The binder covered a surface of loops and adjoining helices on a flavodoxin-like fold domain-containing protein from the Terrabacteria group. It was an antibody Fv, with heavy- and light-chain residues prefixed H: and L: and numbered sequentially along each chain; target residues carry no prefix.

Target sequence: MTTTVLVFHPDISTSRVNAALAKAAEATTGVEVRDLYKLYPDFTIDIGTEQKTLEAADRIVFQFPMYWYSTPPLLKKWQDDVLTYGWAYGSTGKALNGKELGIAVSPGSPGEKYQRDGSYHYTVTELLRPLQAVSNLIGTRYVTPFITAGSMSLGTDDLTAQAAAYQTWLTSELGTVGELE

Starting design: VH: QVQLVQSGGEVKKPGASVKVSCKASGYTFTYHNISWVRQAPGQGLEWMGWIDPNSGVTNYEQKFQGRVTMTTDTSTGTAYMELRSLTSDDTAVYYCAREEIDSDSPYKIRALGVWGQGTTVTVSS VL: DIQLTQSPDSLAVSLGERATINCKSSQSLDDDEYGISLLAWYQQKPGQPPKLLIYWGSIRASGVPDRFSGSGSGTDFTLTISSLQAEDVAVYYCQQDKNDTLTFGGGTKVDIK

Folding the sequences together gives this model.
Amino acid sequence: MTTTVLVFHPDISTSRVNAALAKAAEATTGVEVRDLYKLYPDFTIDIGTEQKTLEAADRIVFQFPMYWYSTPPLLKKWQDDVLTYGWAYGSTGKALNGKELGIAVSPGSPGEKYQRDGSYHYTVTELLRPLQAVSNLIGTRYVTPFITAGSMSLGTDDLTAQAAAYQTWLTSELGTVGELE
Amino acid sequence: QVQLVQSGGEVKKPGASVKVSCKASGYTFTYHNISWVRQAPGQGLEWMGWIDPNSGVTNYEQKFQGRVTMTTDTSTGTAYMELRSLTSDDTAVYYCAREEIDSDSPYKIRALGVWGQGTTVTVSS
Amino acid sequence: DIQLTQSPDSLAVSLGERATINCKSSQSLDDDEYGISLLAWYQQKPGQPPKLLIYWGSIRASGVPDRFSGSGSGTDFTLTISSLQAEDVAVYYCQQDKNDTLTFGGGTKVDIK
């Protein structure tokens, strides 16, 4: 199984959590890591290269910090440019059918904020629904997300444990997420 | 490598002004606020203010309002602090320091992770 | 205005023993929205600029040894050096940044007993 991690972080050099996760991913056999903001700092995406990269992967992972309950902007741009009609979707668009889509997201606030009865009123899984909808359209299996909540307050020992858990999540068999969970 | 290199020491008379420069390198200058902190001989650290190089917005400690001006030149990556109407109480080492950021979240770190070497200003008659 | 009071003013600790430095704020430094405290710790050796050790109450800055830890919340904060080394002889400062202004504590001098 080949896992390709697409990191959508505007400046990994000033990241504590996303840098640790990306480093752990790079150290994992069978995992390729691509830094999309480094490759495309001007938001001009090489669609052909991205499509070839996805075709070679069995599991595609979007890794990003949660900004404004959502993704950093390059991830949206990447989806708009790369997931073309007739390749990713449409009656002839089957290039990604049967591949897995995983989300590795790091929200800054404590996990209890991201509860239906918490101050933010939505779980992280609920906030990721637009990406699950994309997964459904392009025919990928939407696997259980890897969530690192409380990233602003996560201590060194907990971050080390989370990075080890990420290596396992990247390479092991994973269940899926129901659309109402 | 990230560093801040300050201008050399100065001797001034009371009533004069001093302008200290702080040349930044190794990072994107406009992404980080610059604070100025001074330390009188044998004393603790005293924050003077910060400047946001992206917007030019400043925030001065009340004690220095009206006497201090902080500026930046983004084309050279240089911050400046000018202190006017000097007295002997202004004799100190003056540091520039860069605020850290955590790009995993929108929240700013107001902690100072990179410091210049310090500029000694001596005010004597 | 937020005032920071450090204690003790100085302490002497045997090599390999634990050093504990306290910082008390006149107001709470907690940011409950993000689960952090707006407090940092610095080390300053003679003739050198300060060096950041801890920010947000308990997060170690890059390259800082594991023997340094920050703890506390609200108005009461502690810097702990779990096993004092010779190179840890310095003055230690706390700093708050609530309300976009910065205030330093008065400093705590740490020496080897």

All structures and binding changes were computed predictions, not measurements. Each trial modified the parent sequence, the best design up to that point.

## Trial 1

L:tyrosine 55 to proline, L:isoleucine 59 to leucine and L:arginine 60 to glutamate were combined. Framework residue L:Tyr55 had grazed Arg16; in CDR-L2, L:Ile59 had packed against Arg16 and Ser153, and L:Arg60 had brushed Thr156. Bearing these substitutions, the binder was predicted to bind less strongly. No reliable pose emerged; proline may have distorted the strand leading into CDR-L2.

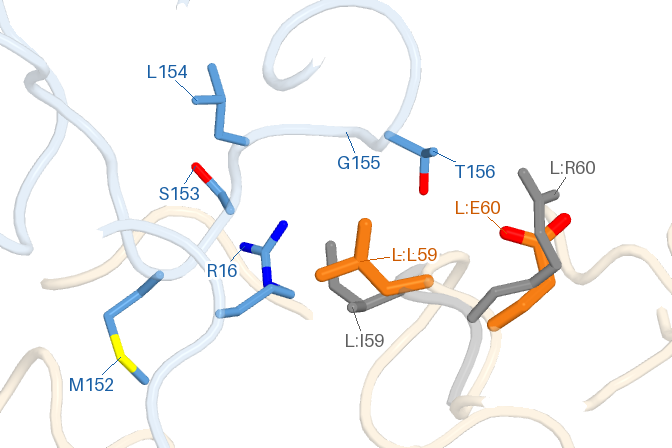
L:Ile59 to leucine and L:Arg60 to glutamate near Arg16, Ser153 and Thr156, with old side chains gray, new ones orange and target residues blue. These views use one predicted model apiece and draw its polar contacts as dashes; a bond that most other predictions lack is treated as absent in the text.

## Trial 2

CDR-H3 received H:isoleucine 101 to threonine, H:aspartate 104 to proline and H:tyrosine 107 to serine. H:Ile101 had skimmed Thr14, and H:Tyr107 had rested on Met152. H:Asp104 had packed against Ser15 and Val17 and hydrogen-bonded to His9, Ser15, Asn18 and the backbone of Arg16 through Asn18. In silico, affinity declined sharply. The variant could not be placed confidently, plausibly because proline cannot reproduce that polar network.

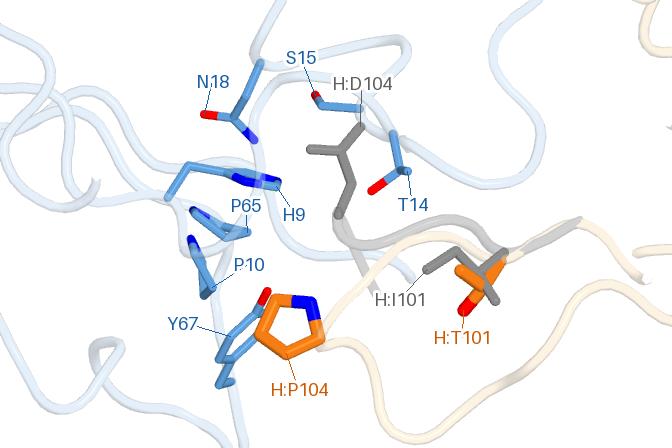
H:Asp104 to proline and H:Ile101 to threonine, laid onto the earlier design's pose near His9, Thr14, Ser15 and Asn18.

## Trial 3

H:valine 57 to asparagine accompanied H:serine 103 to threonine. H:Val57, in CDR-H2, had made no lasting contact. H:Ser103 had hydrogen-bonded through its backbone to His9 and Tyr67, through its hydroxyl to His9 and Thr14, and to the backbone of Asp11 and Thr14. There was reason to expect stronger binding, and both changes entered the parent sequence. H:Asn57 remained disengaged, while H:Thr103 kept the bonds except those to the target backbone. The contacts did not explain the gain, although threonine's branching may have steadied the loop.

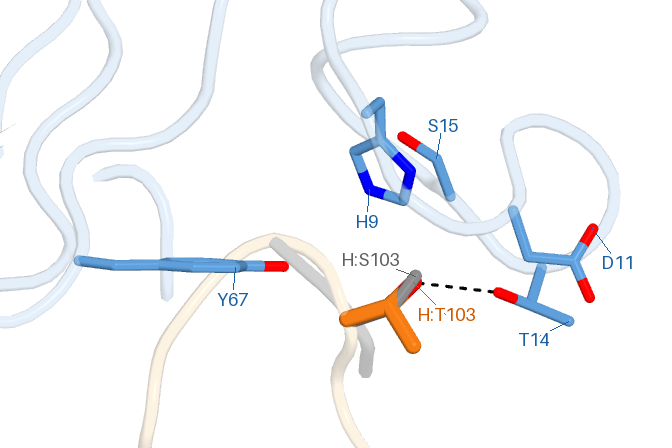
H:Ser103 to threonine beside His9, Asp11, Thr14 and Tyr67.

## Trial 4

H:isoleucine 101 to valine was paired with L:serine 58 to lysine, in CDR-L2. Neither old residue steadily touched the target in this parent. The pair was likely about neutral for binding and was not retained. H:Val101 packed on Thr14, L:Lys58 hydrogen-bonded to the Ser153 backbone, H:Asp102 gained a salt bridge to Arg16, and H:Thr103 gained a backbone bond to Thr14. Additional contacts thus did not guarantee a better prediction.

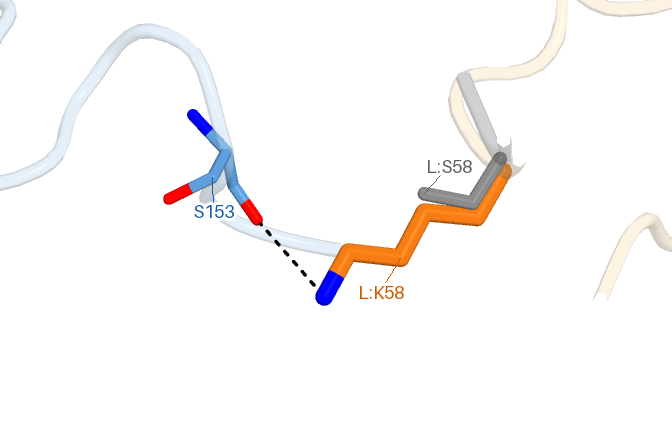
L:Ser58 to lysine beside Ser153.

## Trial 5

H:aspartate 104 to asparagine and L:tyrosine 34 to alanine altered the residue bonded to His9, Ser15 and Asn18 and a CDR-L1 ring lying against Met152. Bearing both, the binder was predicted to bind far less strongly. Its placement became uncertain. Asparagine preserves aspartate's size but not its charge, and alanine removes the ring; either loss could have been responsible.

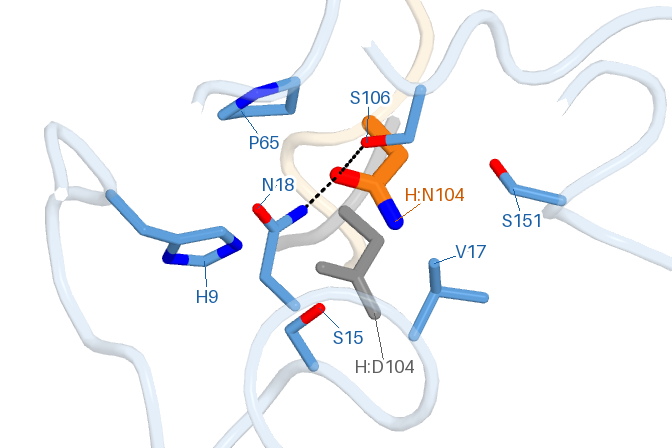
H:Asp104 to asparagine among His9, Ser15, Val17 and Asn18.

## Trial 6

The changes were H:threonine 103 to tyrosine, L:isoleucine 36 to valine and L:tyrosine 55 to glutamate. The old residues had, respectively, bonded to His9, Thr14 and Tyr67, packed against Met152 and Ser153, and grazed Arg16. In silico, affinity fell far below the parent's. No dependable complex was obtained, perhaps because tyrosine was too large for the threonine site.

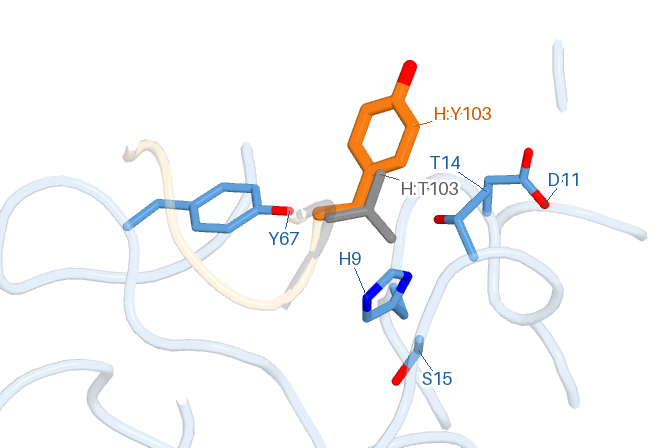
H:Thr103 to tyrosine near His9, Thr14 and Tyr67.

## Trial 7

L:isoleucine 59 to threonine was tested alone, replacing a side chain packed against Arg16 and Ser153. There was reason to expect weaker binding, so isoleucine stayed. L:Thr59 still met Arg16 but no longer Ser153, suggesting that a smaller, more polar residue covered this patch less well.

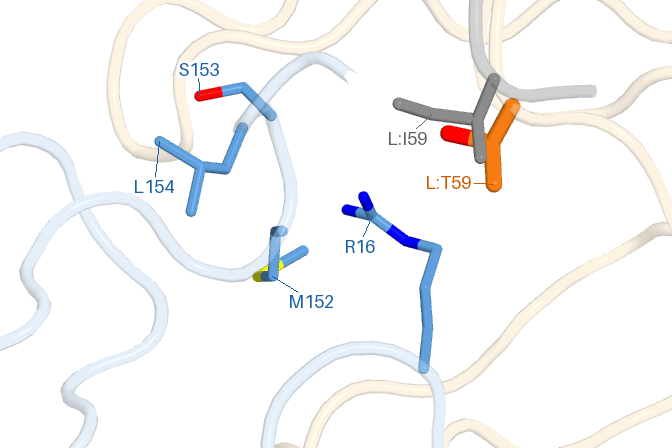
L:Ile59 to threonine near Arg16 and Ser153.

## Trial 8

H:serine 105 to lysine and H:tyrosine 107 to tryptophan, both at residues touching Met152, joined L:isoleucine 59 to glutamine, at the contact with Arg16 and Ser153. The combination was likely very detrimental to binding. The pose was unresolved; larger side chains may have crowded Met152, though no change was isolated.

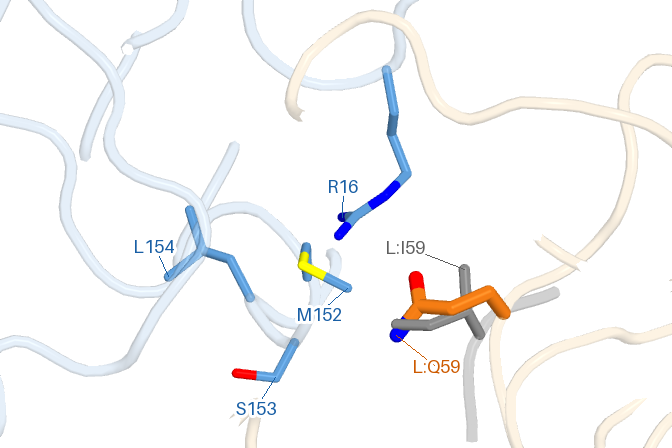
L:Ile59 to glutamine near Arg16, Met152 and Ser153.

## Trial 9

L:glutamate 33 to histidine came with L:arginine 60 to lysine. L:Glu33, in CDR-L1, had hydrogen-bonded to and packed against Tyr120, its backbone bonding to Ser109; L:Arg60 had brushed Thr156. Bearing these substitutions, the binder was predicted to bind less strongly. L:His33 kept only the Ser109 bond, while L:Lys60 remained marginal. Losing the carboxylate's bond to Tyr120 was the likelier cause.

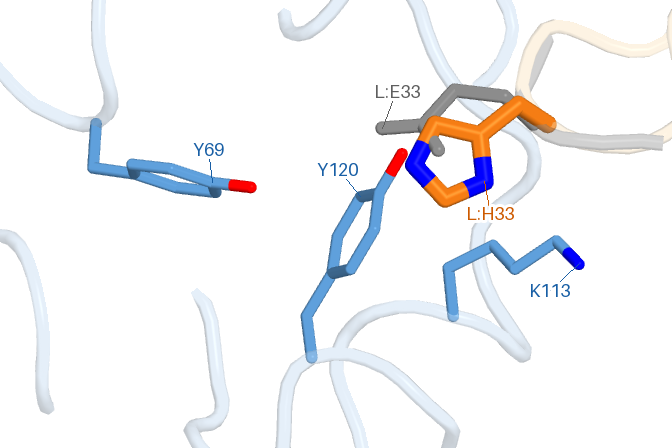
L:Glu33 to histidine near Lys113 and Tyr120.

## Trial 10

This trial combined H:threonine 103 to valine, L:glutamate 33 to proline and L:tyrosine 55 to phenylalanine. H:Thr103 had engaged His9, Thr14 and Tyr67, L:Glu33 had engaged Ser109 and Tyr120, and L:Tyr55 had skimmed Arg16. In silico, affinity dropped steeply. No trustworthy pose remained. Valine has threonine's shape without its hydroxyl, and proline lacks a carboxylate, so lost hydrogen bonds offered a plausible explanation.

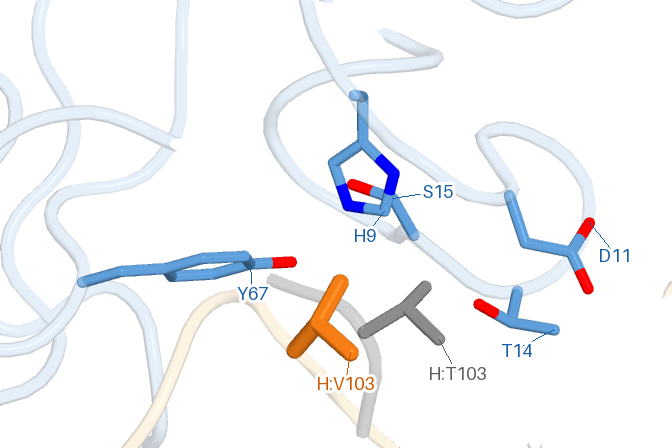
H:Thr103 to valine beside His9, Thr14 and Tyr67.

## Trial 11

H:proline 106 to lysine changed a CDR-H3 residue that had only lightly touched Met66 and Trp68. There was reason to expect much stronger binding, and the change was carried forward. H:Lys106 packed on Tyr67, although L:Glu33 lost its packing on Tyr120. Lysine's long aliphatic stem probably suited the aromatic ring, and removing proline may also have relaxed the loop.

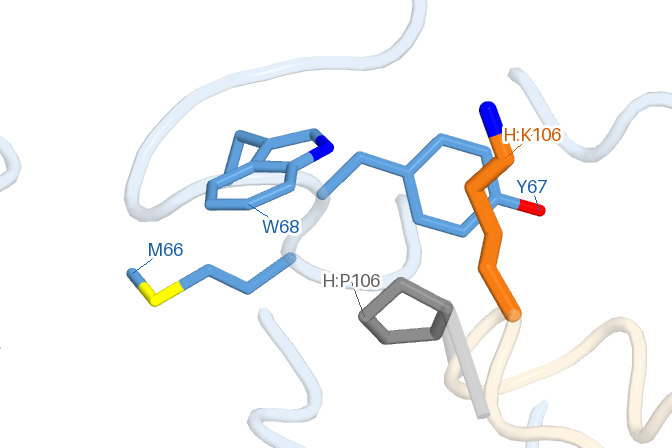
H:Pro106 to lysine beside Met66, Tyr67 and Trp68.

## Trial 12

H:tyrosine 31 to asparagine in CDR-H1, L:leucine 38 to lysine in CDR-L1 and L:serine 58 to lysine all replaced residues without persistent target contacts. The set was likely beneficial for binding and joined the parent sequence. Only L:Lys58 reached the target, hydrogen-bonding to the Ser153 backbone. That bond had also appeared without benefit in trial 4, so the gain could not be assigned to it.

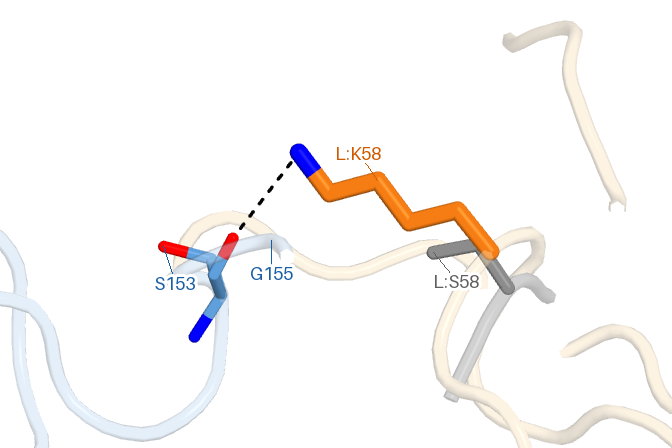
L:Ser58 to lysine near Ser153 and Gly155.

## Trial 13

H:aspartate 104 to tryptophan and L:tryptophan 56 to tyrosine affected the network around Ser15 and Asn18 and a CDR-L2 contact with Met152. Bearing both, the binder was predicted to bind far less strongly. It could not be positioned reliably, presumably because a bulky indole could not substitute for a small carboxylate, though the smaller ring against Met152 may have contributed.

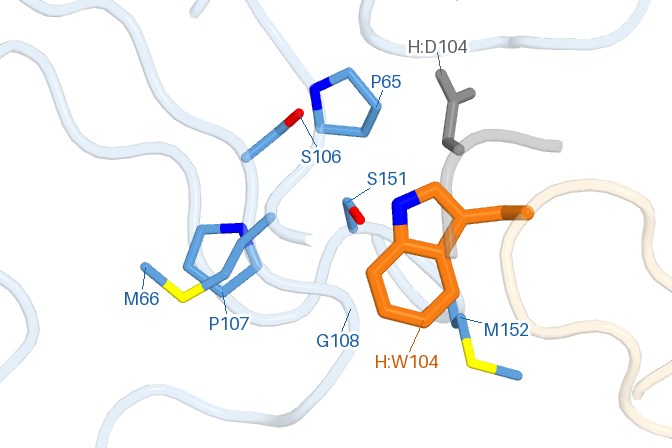
H:Asp104 to tryptophan near Pro65, Ser106 and Met152.

## Trial 14

L:aspartate 32 to serine altered a CDR-L1 residue in faint contact with Lys113. In silico, affinity was roughly on par with the parent's, which was kept. Serine touched Lys113 just as faintly, suggesting that this peripheral charge contributed little.

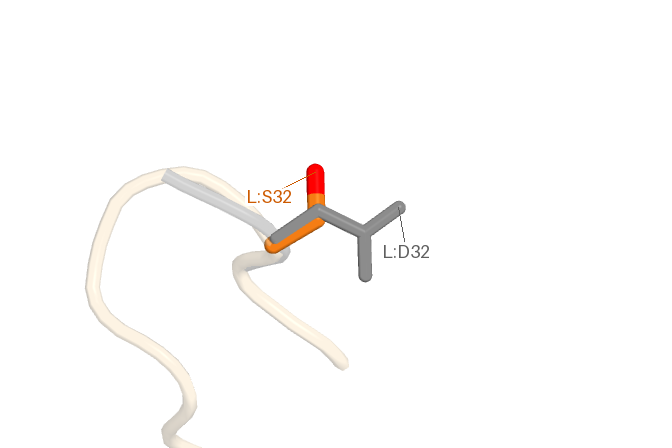
L:Asp32 to serine, with no target residue close enough to be drawn.

## Trial 15

H:aspartate 104 to asparagine was paired with L:isoleucine 59 to asparagine. The aspartate had retained its polar network, while the isoleucine now packed only against Arg16. There was reason to expect much weaker binding. No convincing pose was found, consistent with a need for charge at H:104, although the isoleucine was lost too.

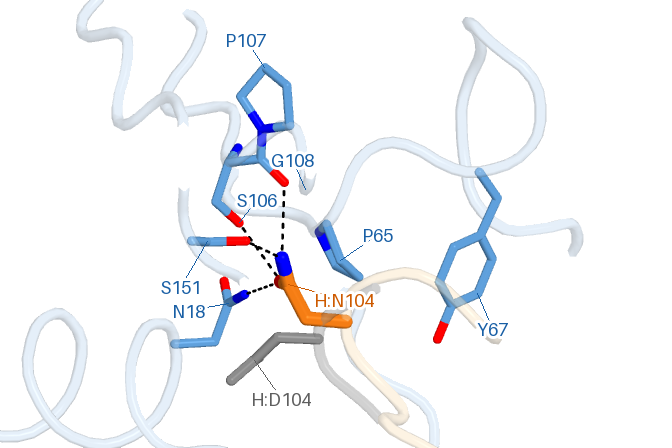
H:Asp104 to asparagine near Asn18, Pro65 and Tyr67.

## The resulting design

The best design came from trial 12, with a confidently modelled interface and predicted binding far stronger than at the start. It carried H:Asn31, H:Asn57, H:Thr103, H:Lys106, L:Lys38 and L:Lys58.

Final design: VH: QVQLVQSGGEVKKPGASVKVSCKASGYTFTNHNISWVRQAPGQGLEWMGWIDPNSGNTNYEQKFQGRVTMTTDTSTGTAYMELRSLTSDDTAVYYCAREEIDTDSKYKIRALGVWGQGTTVTVSS VL: DIQLTQSPDSLAVSLGERATINCKSSQSLDDDEYGISKLAWYQQKPGQPPKLLIYWGKIRASGVPDRFSGSGSGTDFTLTISSLQAEDVAVYYCQQDKNDTLTFGGGTKVDIK

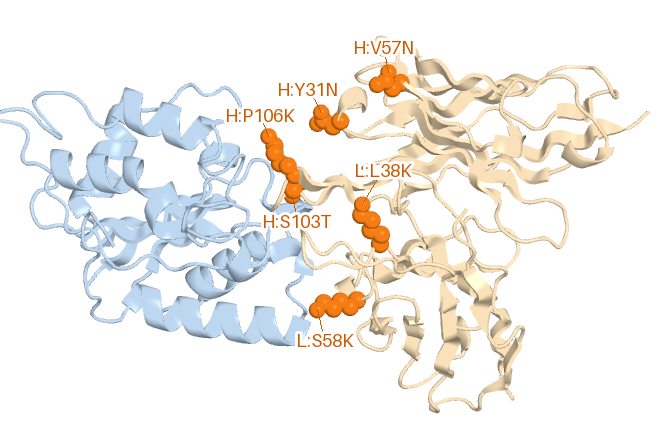
The final complex, with the target pale blue, the binder pale orange and side chains differing from the start as orange spheres.

The predictions favored a small hydroxyl-bearing residue at H:103, against His9 and Thr14, and aspartate at H:104, whose carboxylate probably suited the backbone amides of Arg16 through Asn18. Lysine at H:106, against Tyr67, gave the only gain traceable to a single change. Met152 was enclosed by H:Ser105, H:Tyr107, L:Tyr34, L:Ile36 and L:Trp56, a largely aromatic and hydrophobic cradle. Further support came from glutamate at L:33 for Tyr120, isoleucine at L:59 for Arg16 and possibly lysine at L:58 for Ser153.

The predictions argued against a polar residue at L:59 and, more tentatively because those changes came in combinations, against replacing H:Asp104, enlarging H:103 or removing its hydroxyl, losing the L:33 carboxylate, altering L:Tyr55, or resizing the side chains around Met152.